The target is an HTH marR-type domain-containing protein from Actinomycetes.

Target sequence: MERPHDNEPHEGEERDERDDETVRTAARAWQGLNTLLMERYNRRKAVAESLGMSFSRVRALRRLAAGPITLRELAERLGADPPYTSVIVDDLVRRGLAERITNPADRRSKLVHLTEEGQALAARAIAILTTPPDALLALPLEDIQALDRVVAKLLD

Starting minibinder: MTFGELQFLADLAFGPIEEEIEHARKMLKEKHGIDISADQLRELAERLGKYLDEEGLRAAFDEFLSS

Here is the predicted structure of the unmutated complex.
């Protein structure tokens, strides 16, 4: 029942029935993960509330935690225009969380970096964003371990 | 709308301040000819906040404008 001009057999055709079940099951699992991370347990509102700042500012904090960057680079990473990014930076500076410093590579531009307090707040934001939901912690350890194993394989 | 602009609007779902809302409303009106209220923008942001990828953001944005 094979078509006369089929592609190479190793490219999935010899697994059509199993591929259909595999694709359906994987799609259901993937959609479930998306629902959990982006809808049901989306940590963005929680971190904004905990830090007492909008998520745009939280995003800026997190990007700056990796080290000093120019305002232009920060704007690109935030997906915001430069004038608004400057407003975000001004707010962080006003809060004592960030500073502008001279750029050694180009003295006509400034770098933005986190203060010690800014670094601590960024670390707190990361901790909130990575906290497992209670529903995950309530699963039997066996199930948590199975999930961890599967995720580790995908990250490889 | 650029991917970056859509991401910025999505961020407004999570603890926005009034200055941000007014900035986004002005950007939508002046750059894209979209004139919506602050309440409509907050609703749009809530819908966009469910997506990280450009395709999802753009589809949700288009759906909102057509409703």
């Amino acid at each position: 029942m094979e078509r006369p001009h089929d592609n190479e057999p190793h490219e999935g055709e010899e697994r059509d029935e199993r591929d259909d079940e595999t694709v359906r099951t994987a799609a259901r699992a993937w959609q479930g993960l998306n629902t959990l991370l982006m809808e049901r347990y989306n940590r963005r509102k929680a971190v904004a509330e905990s830090l007492g700042m909008s998520f745009s500012r939280v995003r800026a904090l997190r990007r700056l935690a990796a080290g000093p960057i120019t305002l232009r680079e920060l704007a690109e990473r935030l997906g915001a225009d430069p004038p608004y990014t400057s407003v975000i930076v001004d707010d962080l500076v006003r809060r004592g969380l960030a500073e502008r410093i001279t750029n050694p590579a180009d003295r006509r531009s400034k770098l933005v970096h986190l203060t010690e307090e800014g670094q601590a707040l960024a670390a707190r934001a990361i901790a909130i964003l990575t906290t497992p939901p209670d529903a995950l912690l309530a699963l039997p350890l066996e199930d948590i371990q199975a999930l961890d194993r599967v995720v580790a394989k995908l990250l490889d | 709308m650029t991917f970056g602009e859509l991401q910025f609007l999505a961020d407004l779902a999570f603890g926005p301040i009034e200055e941000e809302i007014e900035h986004a409303r002005k950007m939508l009106k002046e750059k894209h000819g979209i004139d919506i209220s602050a309440d409509q923008l907050r609703e749009l942001a809530e819908r966009l906040g469910k997506y990280l990828d450009e395709e999802g953001l753009r589809a949700a944005f288009d759906e909102f404008l057509s409703s």

Every structure and outcome here is a computed prediction, and none has been measured at the bench.

The first variant, F14Y+K50F+E55A, scores level with the starting design, which remains the incumbent. The binder's loop residue F14 lies against target N42, R44, K45 and F55, with a backbone hydrogen bond to F55. Tyrosine keeps all of this and adds a hydrogen bond to N42, so the site appears to accept either ring. Binder F50 rests on target E39, and binder position 55 stays out of the interface.

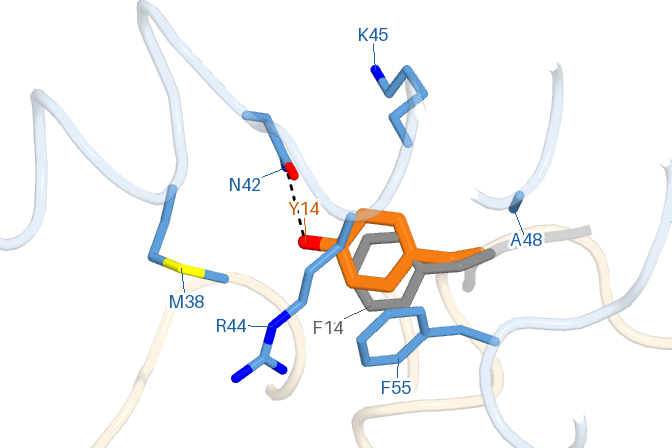
F14Y beside target N42, R44, K45 and F55, with the old side chain gray, the new one orange and target residues blue. In every panel, a dashed line is a polar contact in that particular model; some don't hold up in repeat predictions, and the text doesn't count them.

K26R+G49A scores above the incumbent and takes its place. Binder position 26, in helix 2, has no lasting contact before or after, and A49, in helix 3, only grazes target M38 and N42. The contacts do not explain the gain, though alanine generally steadies a helix better than glycine.

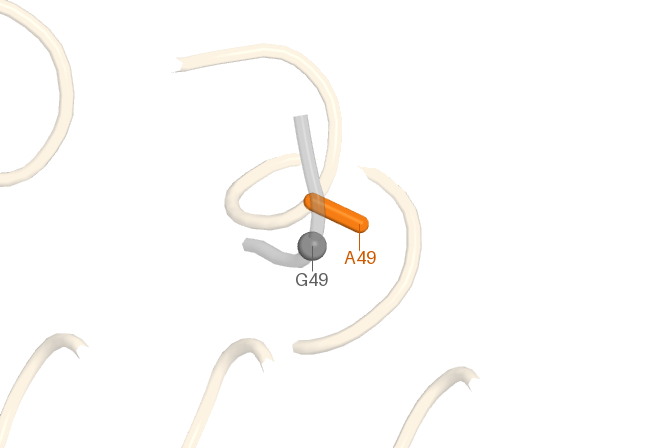
G49A, with no target residue near enough to draw.

With E5Q+D11Y+D53R, the design scores far below the incumbent and cannot be placed reliably on the target. Binder E5 and D53 are marginal contacts, but D11, in helix 1, lies against target F55 and forms a salt bridge with R59. Trading that small acid for a bulky neutral ring is the likeliest cause.

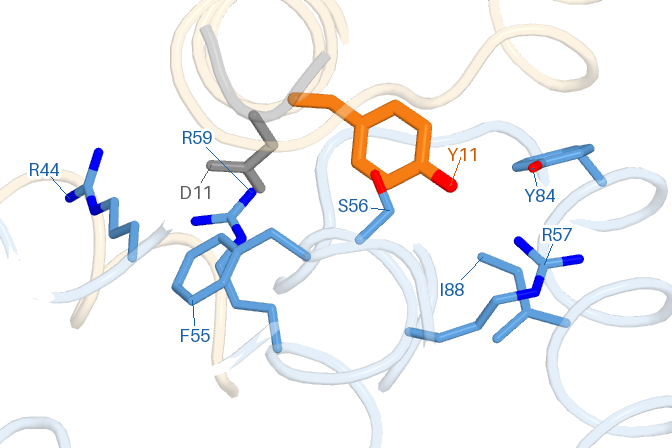
D11Y laid onto the earlier pose, near target R44, F55, S56 and R59.

D11G+F14H also scores far below. Glycine has no side chain to pair with target R59 and hardly reaches F55. Binder H14 keeps the backbone bond and the contacts with target R44 and F55, but lets go of N42 and K45. Binder K50 also loses its backbone hydrogen bond to target N34. Two neighboring anchors weaken together, and their shares cannot be separated.

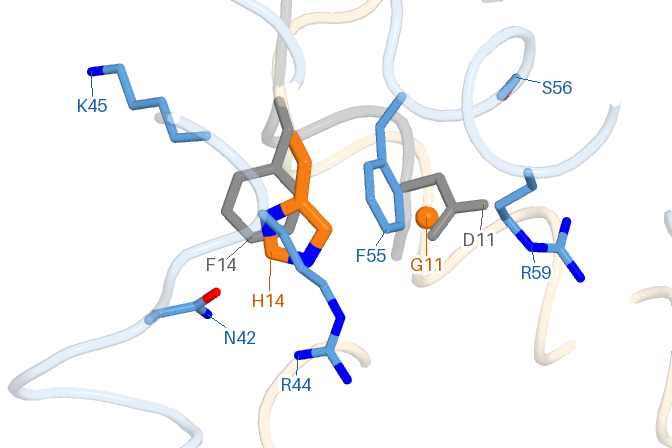
F14H and D11G near target N42, R44, K45, F55 and R59.

The variant G4A+G15L+L52A scores above the incumbent and is carried forward. In the binder's loop, G15 only brushes target S54, whereas leucine settles against A48 and E49, plausibly burying more surface. Binder A4 remains a light contact around target G79, and A52 keeps target M38 while giving up L37. Binder E20 loses a hydrogen bond to target Y84. The leucine is an attractive explanation, but it is not tested alone.

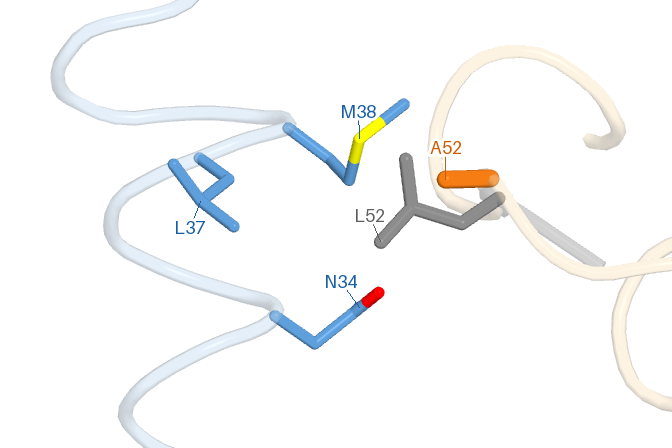
L52A beside target N34, L37 and M38.

E5R+D11S+E20K falls far below the incumbent, with no dependable binding mode. In the incumbent, E20 of helix 2 forms a salt bridge with target R57, hydrogen-bonds to S54 and leans on Y84. Lysine would put a positive charge beside R57, while serine at binder position 11 gives up the charge pairing with target R59. Both acid-arginine pairs go at once.

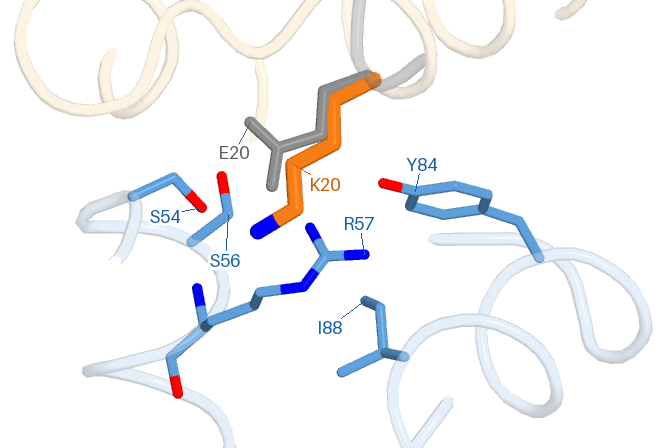
E20K laid onto the earlier pose, near target S54, R57 and Y84.

A4K+E20K likewise scores far below, and its placement is uncertain. Binder D11 is intact this time, and A4 is only a glancing contact, so suspicion falls mainly on the charge reversal facing target R57.

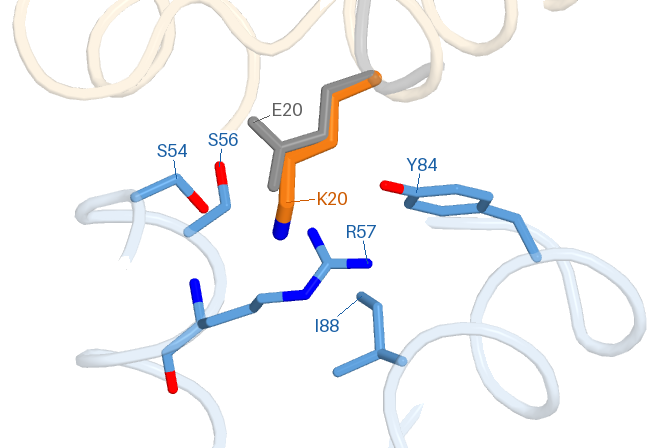
E20K on the earlier pose, among target S54, S56, R57 and Y84.

For L12F+E19R, the result is a score below the incumbent. Binder F12, in helix 1, only skims target S56 and Y84 despite its size. In helix 2, E19 lies on target Y84, whereas R19 rests on V87. Binder H23 loses target D81, although F8 gains G79 and E20 regains its bond to Y84. These mixed shifts give no clear reason, but an added positive charge near target R57 may be unwelcome.

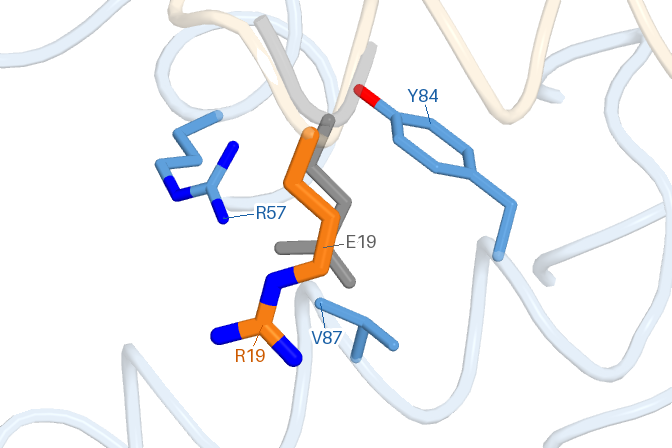
E19R near target R57, Y84 and V87.

E20N+K50M scores far below the incumbent and yields no trustworthy complex. Asparagine is shorter than glutamate and neutral, so it cannot form the salt bridge with target R57. Binder K50 bonds to target N34 through backbone, which methionine could in principle preserve, making position 20 the stronger suspect.

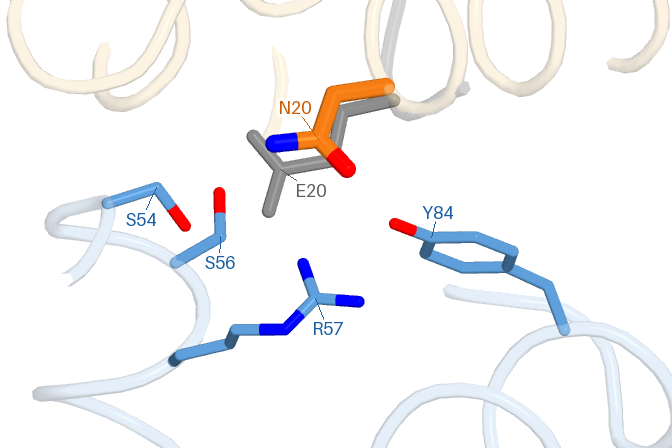
E20N laid onto the earlier pose, near target S54, R57 and Y84.

Q7R+I17W+E20N ends up far below too, again without a reliable placement. Besides the lost glutamate, binder Q7 lies against target R59, where arginine would meet a like charge. Tryptophan adds bulk to the binder's loop where I17 just reaches target R57. Any of these could contribute.

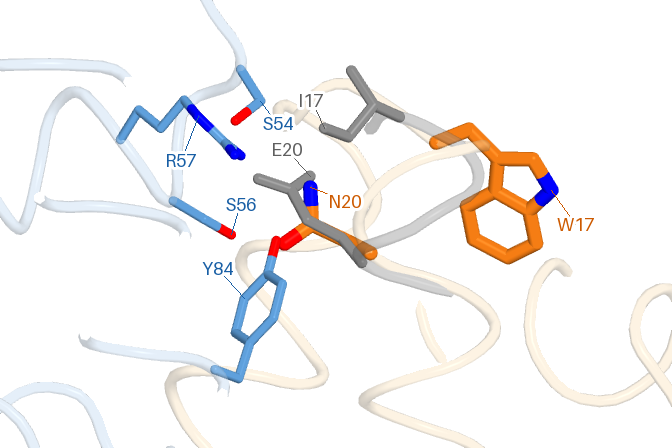
E20N and I17W laid onto the earlier pose, near target S54, S56, R57 and Y84.

The variant E19D+E20Q scores far below the incumbent. Binder Q20 has glutamate's length, hydrogen-bonds to target S54 and S56, and still lies on Y84, but the salt bridge to R57 is gone. Binder D19 adds a hydrogen bond to target Y84, while F14 loses its packing against target F55. Extra hydrogen bonds apparently do not make up for the missing charge, and an acid one position away does not stand in for it.

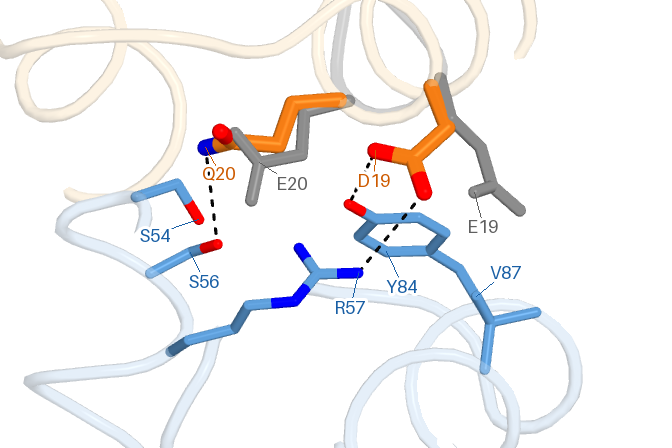
E20Q and E19D near target S54, S56, R57 and Y84.

E5Y+F8K+H23V scores below the incumbent. Binder Y5 trades contact with target G79 for a hydrogen bond to D81. Binder K8 keeps target Y84, reaches A80 and forms a salt bridge with D81. Binder V23 leaves D81 and covers target P83, Y84 and V87. The interface looks richer, so the contacts do not account for the drop. One possibility is that partly burying a lysine costs more than its salt bridge returns.

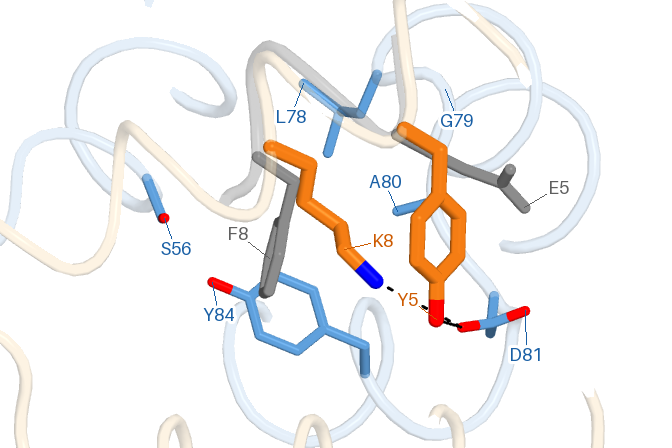
F8K and E5Y near target G79, A80, D81 and Y84.

F8R+F14D+A49S lands far below. Binder R8 still lies on target Y84, and S49 stays peripheral. The major change is at binder position 14, where aspartate retains only target K45, losing N42, R44, F55 and the backbone hydrogen bond. Even with basic neighbors, this site seems to need a broad ring more than an acid. A new salt bridge from binder D11 to target R44 does not rescue the variant.

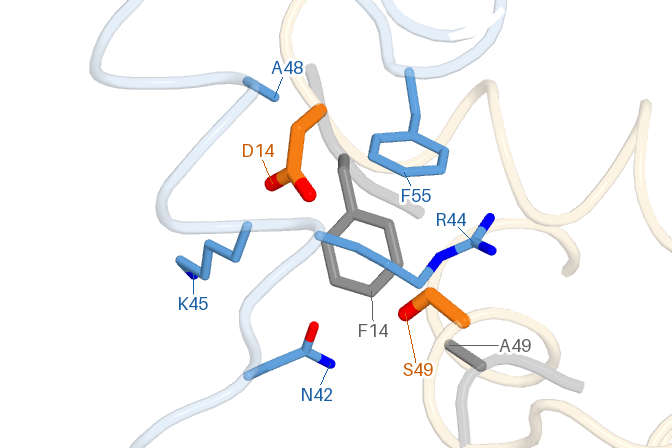
F14D and A49S near target N42, R44, K45 and F55.

F8M+M27Q+L65F scores above the incumbent and succeeds it. Methionine at binder position 8 preserves a nonpolar contact with target Y84. In helix 2, M27 only grazes target G79, but Q27 hydrogen-bonds to the backbone of G79 and D81 and fits against A80 and D81. An amide can both donate and accept hydrogen bonds, which suits the exposed backbone of a loop. Binder E19 and H23 gain target V87, R26 gains P83, and H23 leaves D81, while F65 stays out of the interface. Q27 is the most plausible contributor, though it is not isolated.

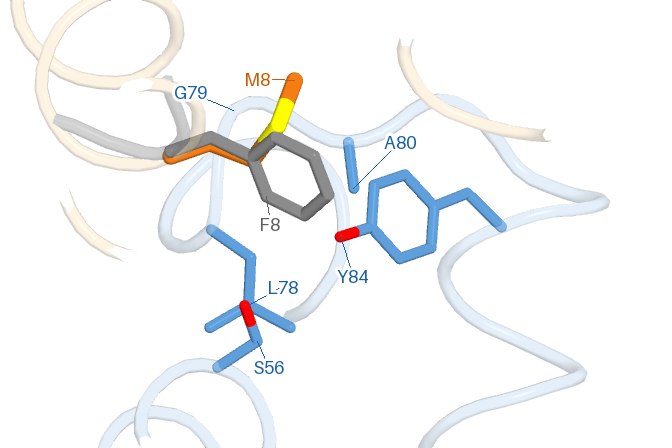
F8M near target L78, G79, A80 and Y84.

L15D+Q27R comes in below the new incumbent. Binder D15 forms a salt bridge with target K45 but sits close to the like charge of E49, where leucine simply makes contact. Binder R27 pairs with target D81 and keeps the backbone bond to G79, but loses the one to D81. Binder M8, H23 and R26 lose target Y84, V87 and P83 respectively. The new salt bridges seem to come at the expense of a snug fit.

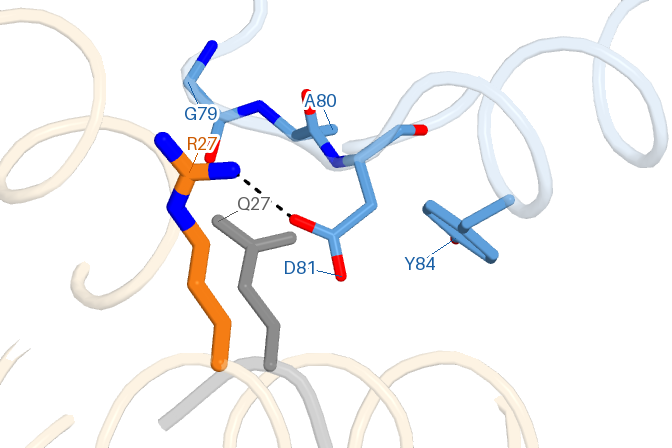
Q27R beside target G79, A80 and D81.

E20Q+A24L+Q27E scores far below the incumbent, and no convincing arrangement emerges. The charge facing target R57 is removed again. Leucine may also crowd target Y84, which binder A24 just touches, and E27 would bring an acid to target D81 while losing the amide's hydrogen-bond donor.

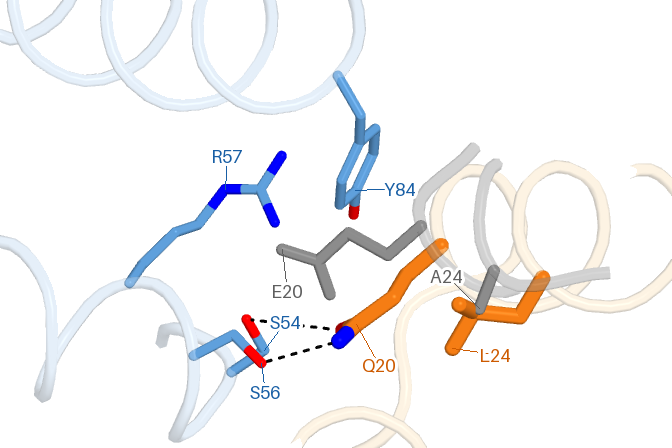
E20Q and A24L near target S54, S56, R57 and Y84.

With A4H+L15M+R26V, the score is below the incumbent's. Binder H4 rests on target G79, and M15 keeps leucine's contacts while adding target G52. The clearest loss is at binder position 26: arginine by now pairs with target D81 and lies against P83, and the short valine reaches neither. Binder Q27 also loses its bond to target G79, and H23 its contact with V87, suggesting that R26 helps seat this stretch of helix.

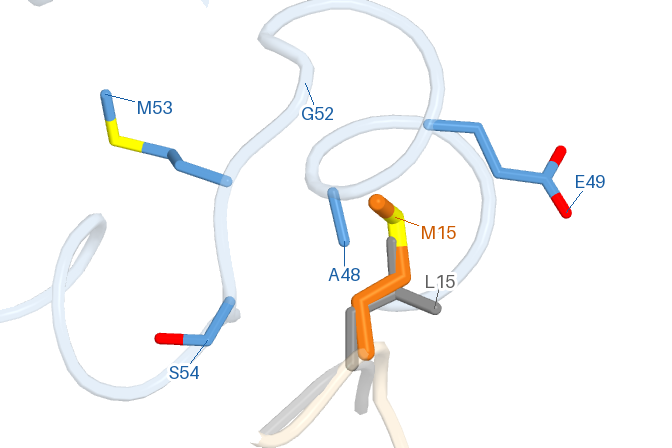
L15M near target A48, E49 and G52.

E20I+A24G scores far below, with the binder's position unresolved. Isoleucine could cover target Y84, but offers nothing to S54 or the charge of R57. Glycine at binder position 24 may also loosen helix 2.

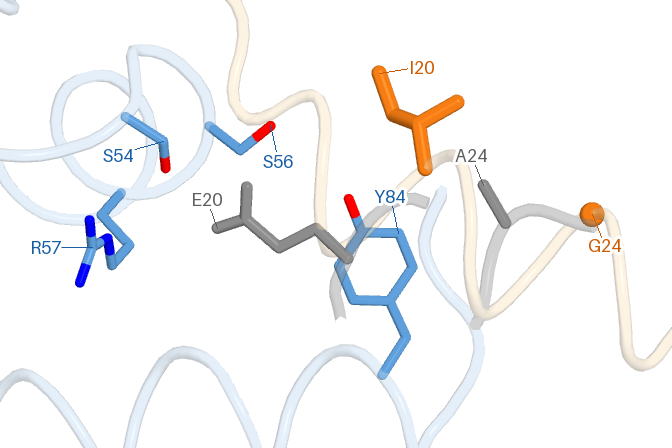
E20I and A24G laid onto the earlier pose, near target S54, R57 and Y84.

L12R+E20V also scores far below the incumbent and lacks a credible docking position. Valine cannot make the polar bonds of binder E20, and R12 would add positive charge near target S56, which neighbors R57.

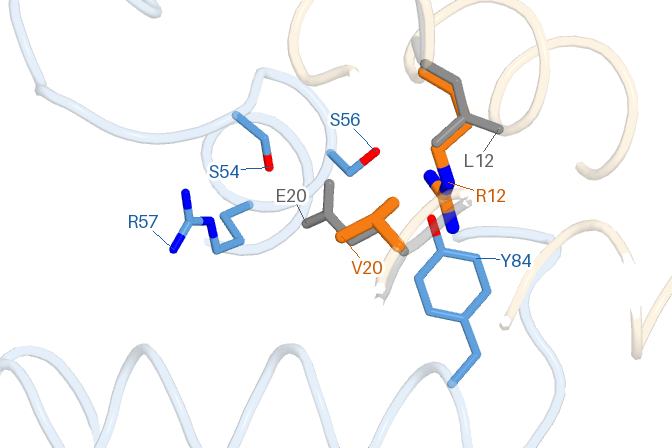
E20V and L12R laid onto the earlier pose, near target S54, S56, R57 and Y84.

The best design overall carries G4A+F8M+G15L+K26R+M27Q+G49A+L52A+L65F. It scores far above the starting design, and its interface is predicted with confidence.

Final sequence: MTFAELQMLADLAFLPIEEEIEHARRQLKEKHGIDISADQLRELAERLAKYADEEGLRAAFDEFFSS

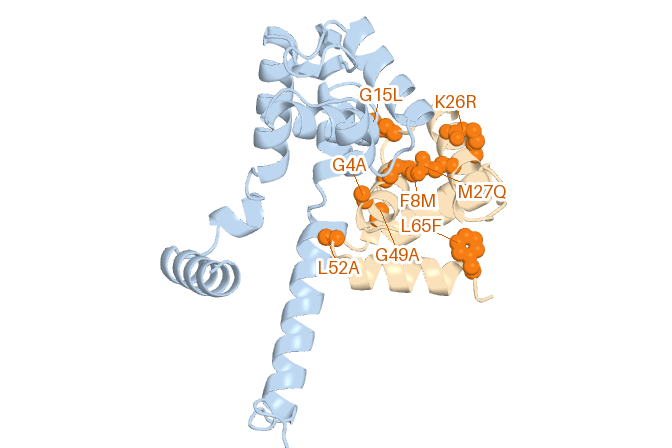
The whole final complex, with the target pale blue, the binder pale orange and side chains that differ from the start as orange spheres.

The predictions favor a binder that meets this target's arginines with acids: E20 for target R57 and D11 for target R59. Every variant that replaces either scores far below its incumbent, although neither is ever replaced alone. Binder position 14 is best served by phenylalanine or tyrosine, lying across target N42, R44, K45 and F55 with a backbone bond to F55.

Around these anchors, the favored binder has leucine at 15 against target A48 and E49, a nonpolar side chain at 8 against Y84, and H23 over P83, Y84 and V87. The target's loop from G79 to D81 suits glutamine at binder position 27 for its backbone and arginine at 26 for its acid. These preferences are less certain, since each comes from combined replacements.

The predictions argue against neutral or positive residues at binder positions 11 and 20, histidine or aspartate at 14, and charged residues at 8, 15 and 27. New salt bridges or hydrogen bonds elsewhere are not expected to repay the loss of an anchor.